Q: The target is the transcriptional regulator WhiB from Saccharopolyspora: MRSRVTEFLSSQIERVEPFAEADGWKLLHLVDRRDDRNCADIPVDVFFPAADEFNGRAQRFRLRRQIAEKCKGCPVVDECLAGAVLRGERYGSWGGVAQPDFQELGRLWRRKHAADDEPEVERVGCDATHHGTVSAYANYGCRCPDAREASRSHRAEQRARRKGVA

The starting binder is a nanobody, numbered sequentially like the target: QVQLQESGGGLVQPGGSLRLSCTASESFDDILRMGWYRQISGKERELVARIRIFADKTDYSDSVKGRFTITRDNTKNTVYLQMNSLKRGDTAVYYCNADYATPSSSGEIWGQGTQVTVSS

A: All structures and outcomes here come from computed models of the interface, not from measurement.

Q: Binder Asp30 in CDR1 forms a salt bridge with target Arg33, and the backbone of Tyr100 in CDR3 hydrogen-bonds to target Arg34. How do Asp30Gly and Tyr100Leu affect the bound state?

A: It is predicted to be greatly destabilised, with no reliable pose. Glycine cannot form the salt bridge, which may contribute.

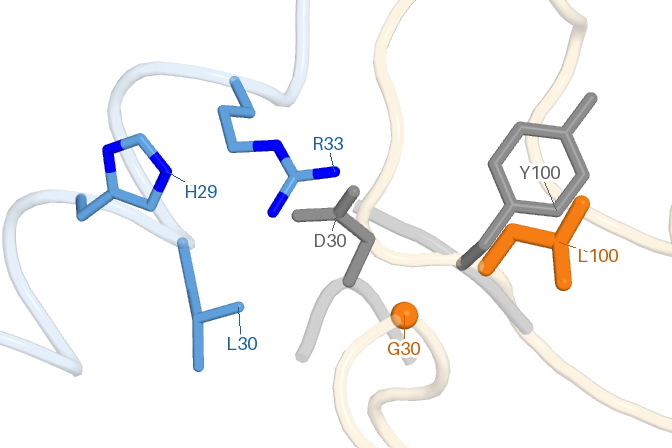
Asp30Gly and Tyr100Leu near target His29, Leu30 and Arg33, with old side chains gray, new ones orange and target residues blue. In every panel, a dashed line is a polar contact in that particular model; the text goes by what most predictions agree on, which may be fewer bonds.

Q: Binder Asp29 and Asp99 pair with target Lys26 and Arg34, respectively. Do Asp29Val and Asp99Ser improve binding?

A: No, predicted binding is far worse, and the placement is uncertain. Both substitutions remove charges that probably complement this basic patch.

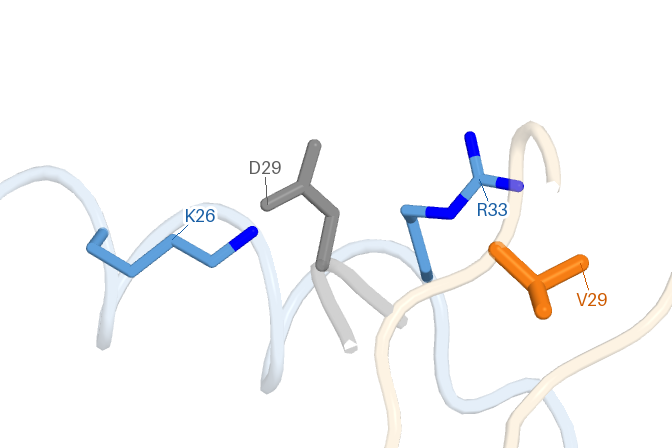
Asp29Val overlaid on the earlier pose, with target Lys26 and Arg33.

Q: Binder Thr102 rests on target Arg33 and hydrogen-bonds to its backbone. Is Thr102Tyr, with Asp99Ser again removing the bridge to target Arg34, harmful or helpful?

A: Very harmful in the prediction, which finds no convincing pose. Lost charge or added bulk could be responsible.

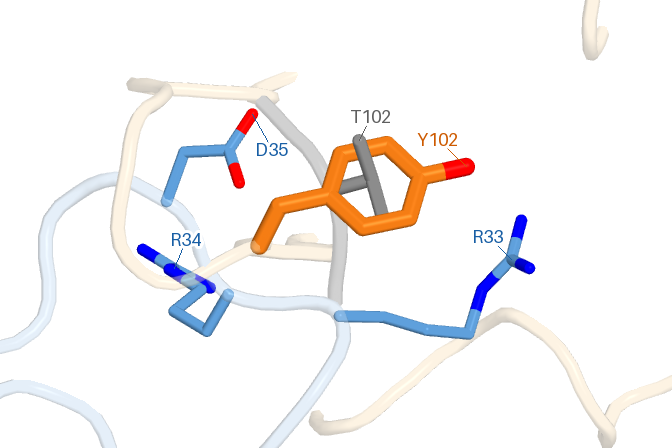
Thr102Tyr overlaid on the earlier pose, with target Arg33, Arg34 and Asp35.

Q: Beside Thr102, binder Ala101 touches target Leu30 and shares a backbone hydrogen bond with target Arg34. What do Ala101Phe and Thr102Gln do to the complex?

A: They sharply destabilise the modelled complex, leaving its arrangement unclear. Larger side chains may not fit where the backbones meet.

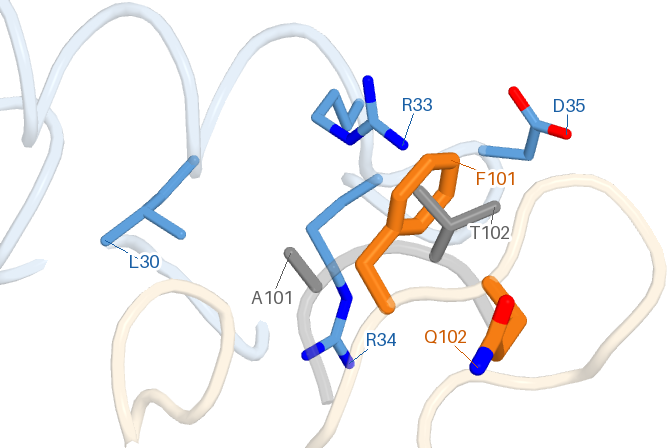
Ala101Phe and Thr102Gln near target Leu30, Arg33, Arg34 and Asp35.

Q: Binder Arg33 bonds to target Glu79 and the Pro75 backbone, but lies near the like-charged target Arg34. In CDR2, Asp56 bonds backbone to backbone with target Pro18. Do Arg33Phe and Asp56Thr make the binder stick better?

A: Yes, predicted binding improves, and this mutant becomes the template for further substitutions. Binder Phe33 makes no lasting contact, while Thr56 keeps the backbone bond. Relief of charge repulsion may help, though neither substitution is isolated.

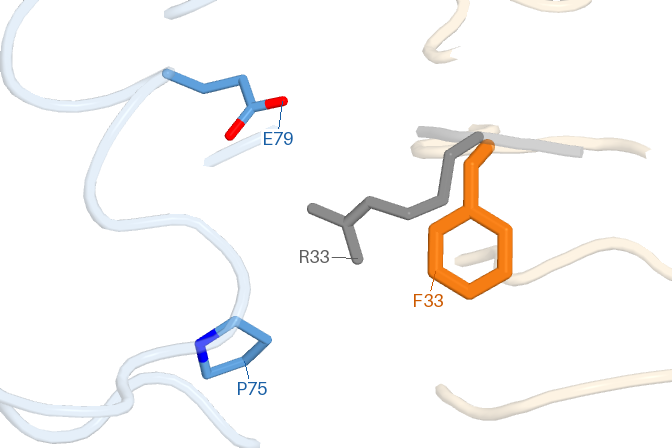
Arg33Phe near target Pro75 and Glu79.

Q: Binder Asp29 and Asp99 still pair with target Lys26 and Arg34. Do Asp29Glu and Asp99Glu help or harm?

A: They are predicted to do great harm, and no dependable pose emerges. Charge is preserved, so side-chain length seems to matter at one or both positions.

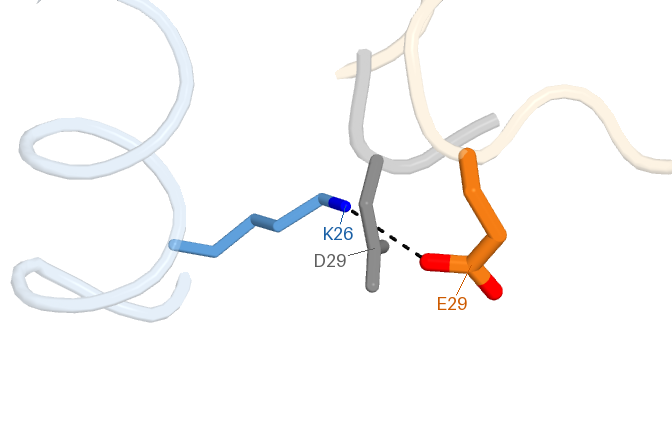
Asp29Glu near target Lys26.

Q: Binder Leu32 lies against target Val76 and Glu79, Thr56 bonds to target Pro18, and Ala101 touches target Arg33. How do Leu32Trp, Thr56Leu and Ala101Gln affect the bound state?

A: The models show it strongly destabilised, without a settled pose. All three add bulk, so crowding is plausible.

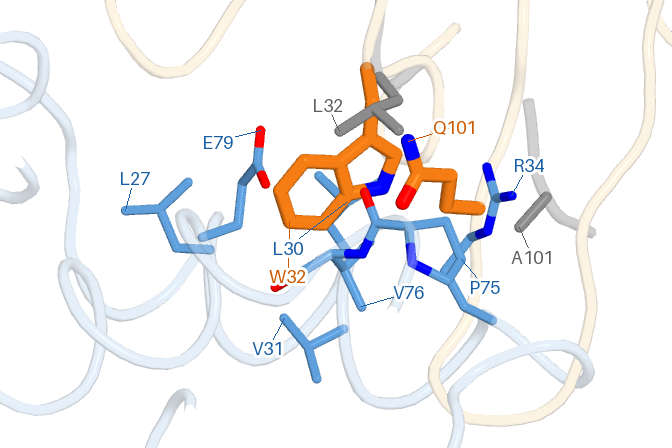
Leu32Trp and Ala101Gln overlaid on the earlier pose, with target Leu30, Val76, Glu79 and neighbours.

Q: Binder Asp99 pairs with target Arg34, which Tyr100 only grazes, and Ser105 brushes target Asp35. Do Asp99Tyr, Tyr100Phe and Ser105Asp strengthen binding?

A: No, computed binding is much worse and the pose unreliable. Losing a salt bridge and placing an acid near target Asp35 could both hurt.

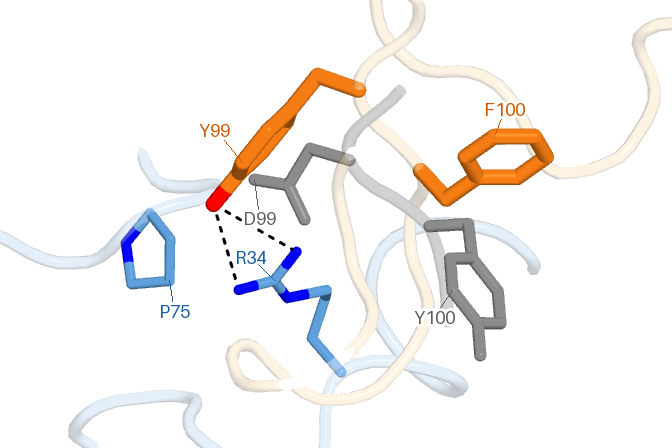
Asp99Tyr and Tyr100Phe near target Arg34 and Pro75.

Q: Binder Ile31 grazes target Leu30, Phe33 has no stable partner, and Phe54 covers target Phe19, Lys26, Leu27 and Leu30. Are Ile31Phe, Phe33Lys and Phe54His harmful or helpful?

A: Very helpful, by prediction, and this mutant is the new template. Binder Phe31 still only grazes, Lys33 hydrogen-bonds to the target Pro75 backbone, and His54 keeps the contacts except target Phe19. Binder Asp30 also gains a bridge to target Lys26. Better polar pairing may explain the gain, but the credit cannot be divided.

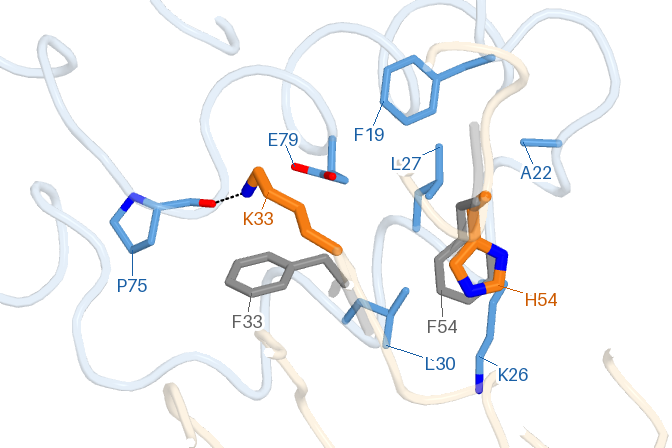
Phe54His and Phe33Lys with target Lys26, Leu27, Leu30, Pro75, Glu79 and neighbours.

Q: Binder Lys57 touches target Pro18, while Ser106 bonds to the target Arg33 backbone and rests on target Arg34. What is the impact of Lys57Asn and Ser106Arg?

A: The bound state is predicted to be destabilised, so the template stays. Asn57 keeps its contact. Arg106 gains a salt bridge to target Asp36, but loses the hydrogen bond and brings positive charge beside target Arg34, probably a poor trade.

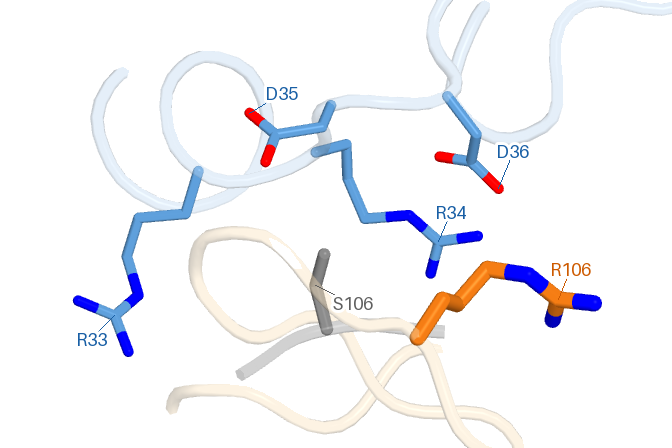
Ser106Arg near target Arg33, Arg34, Asp35 and Asp36.

Q: Binder Phe28 has no consistent target contact, and Arg52 bridges to target Asp78 and Glu79. Do Phe28Leu and Arg52Thr improve binding?

A: Yes, modelled binding improves, and both enter the template. Leu28 remains uninvolved, Thr52 settles against target Phe19, and binder Lys33 switches from target Pro75 to Glu79. Removing the arginine may free that acid for the lysine.

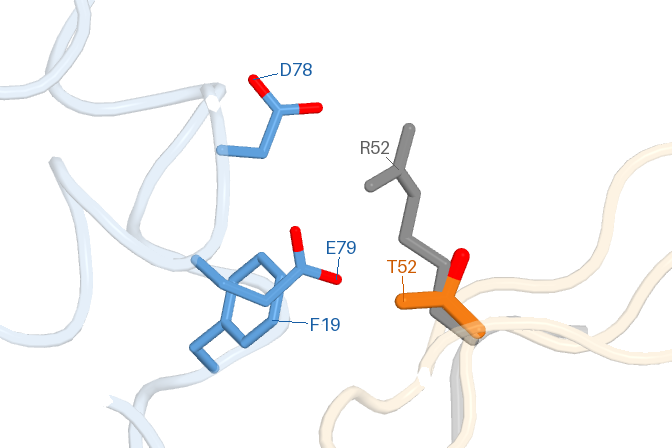
Arg52Thr near target Phe19, Asp78 and Glu79.

Q: Binder Thr102 now only brushes target Arg33, while Pro103 leans on it. Do Thr102Leu and Pro103Glu help or harm?

A: They are predicted to harm the complex. Leu102 reaches target His29 and Arg33, but Glu103 hardly makes contact, and binder Asp29, Asp30 and Lys33 each lose a salt bridge. The altered loop may shift the binder's seating.

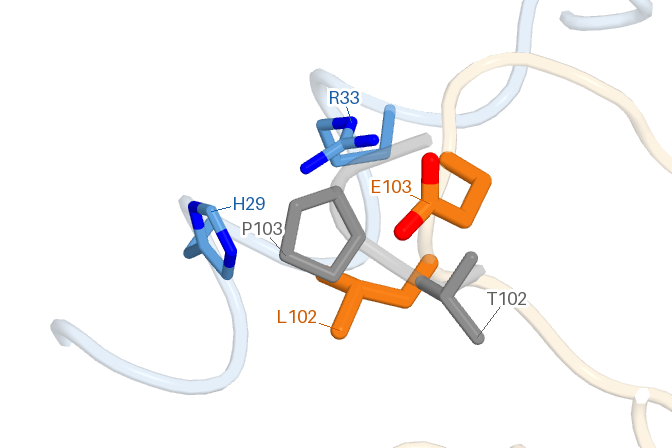
Thr102Leu and Pro103Glu near target His29 and Arg33.

Q: Binder His54 sits on target Lys26, Leu27 and Leu30, Asp99 now just grazes target Arg34, and Pro103 meets target Arg33. How do His54Tyr, Asp99Gln and Pro103Glu affect the bound state?

A: It is greatly destabilised in the models. Tyr54 keeps the same partners, Gln99 loses touch and Glu103 scarcely reaches target Arg33. These small contact changes do not explain so large a drop.

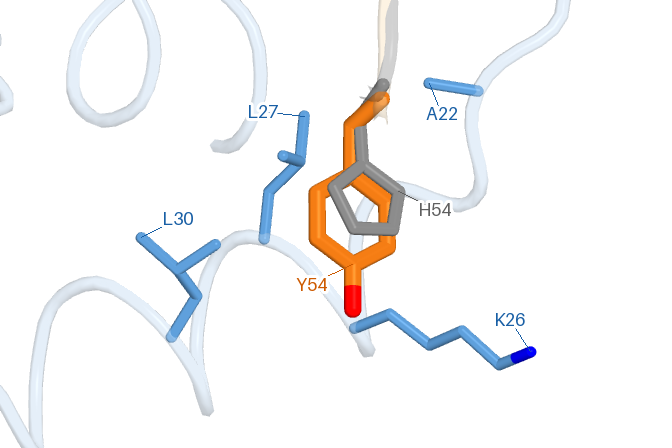
His54Tyr near target Ala22, Lys26, Leu27 and Leu30.

Q: Binder His54 rests on that same helix, and Tyr100 skims target Arg34. Do His54Leu and Tyr100Arg make it stick better?

A: No, predicted binding is far weaker. Leu54 keeps the helix contacts and the Arg100 backbone bonds to target Arg34, but binder Asp30 loses target Lys26 and Ala101 loses target Arg33. Extra positive charge may unsettle this basic patch.

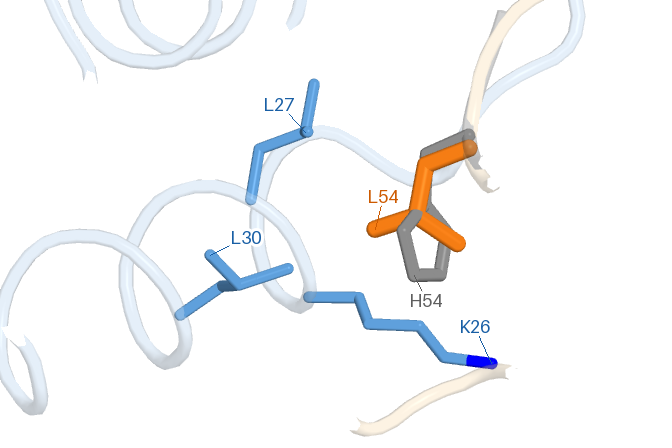
His54Leu near target Lys26, Leu27 and Leu30.

Q: Binder Thr56 bonds twice to the target Pro18 backbone, Ser106 contacts target Arg33 and Arg34, and Gly107 brushes the latter. Are Thr56Ser, Ser106Lys and Gly107Ile harmful or helpful?

A: The prediction is strongly harmful. Ser56 keeps both bonds, but Lys106 trades its partners for target Asp36 and Ile107 makes no lasting contact. This points tentatively to the CDR3 substitutions.

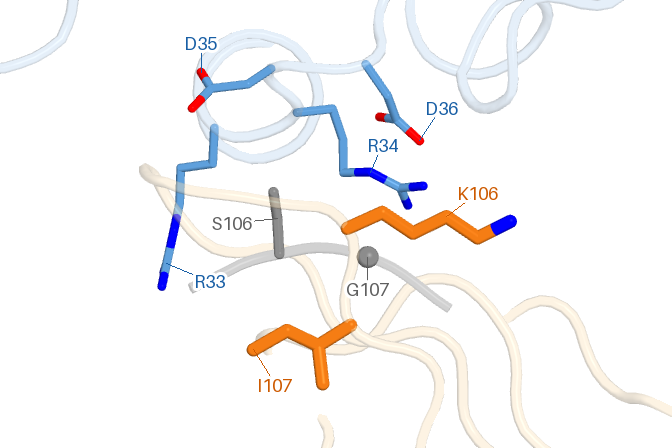
Ser106Lys and Gly107Ile near target Arg33, Arg34, Asp35 and Asp36.

Q: Binder Leu32 nestles among target Leu30, Arg34, Val76 and Glu79, and Thr56 holds target Pro18. What do Leu32Phe and Thr56Arg do to the bound state?

A: Its predicted stability is essentially unaltered, so the template stays. Phe32 adds target Val31, while Arg56 keeps only the backbone-to-backbone bond. Both may be tolerated, or their effects may cancel.

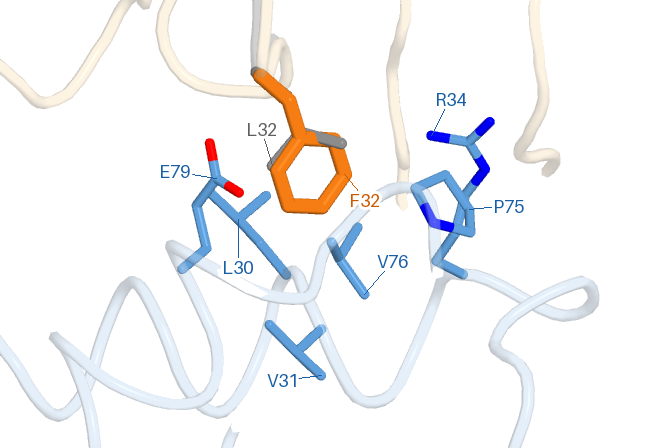
Leu32Phe with target Leu30, Val31, Arg34, Pro75, Val76 and Glu79.

Q: Which design is best overall?

A: The template carrying Phe28Leu, Ile31Phe, Arg33Lys, Arg52Thr, Phe54His and Asp56Thr, which has a confidently modelled interface and is predicted to bind far better than the start.

Its sequence is: QVQLQESGGGLVQPGGSLRLSCTASESLDDFLKMGWYRQISGKERELVARITIHATKTDYSDSVKGRFTITRDNTKNTVYLQMNSLKRGDTAVYYCNADYATPSSSGEIWGQGTQVTVSS

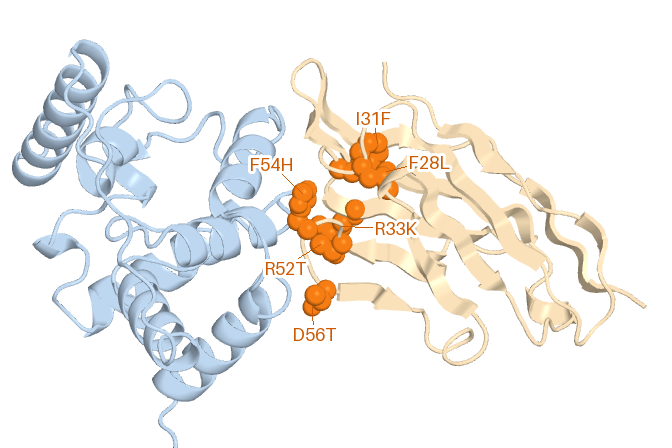
The final complex, with the target pale blue, the binder pale orange and changed side chains as orange spheres.

Q: What does this target want from a binder?

A: The predictions favour aspartates at binder positions 29 and 30, facing target Lys26 and Arg33, a hydrophobic leucine or phenylalanine at 32, and lysine at 33 for target Glu79. In CDR2, they favour compact Thr52 and Ala55 against target Phe19, His54 on the helix, and the backbone of position 56 bonded to target Pro18. In CDR3, small Ala101, Pro103 and Ser106 fit closely around target Arg33 and Arg34.

They disfavour bulk or positive charge in that CDR3 stretch, and every mutant replacing binder Asp99 or Tyr100 fares far worse. Because the substitutions always come in groups, these preferences for individual positions remain inferences.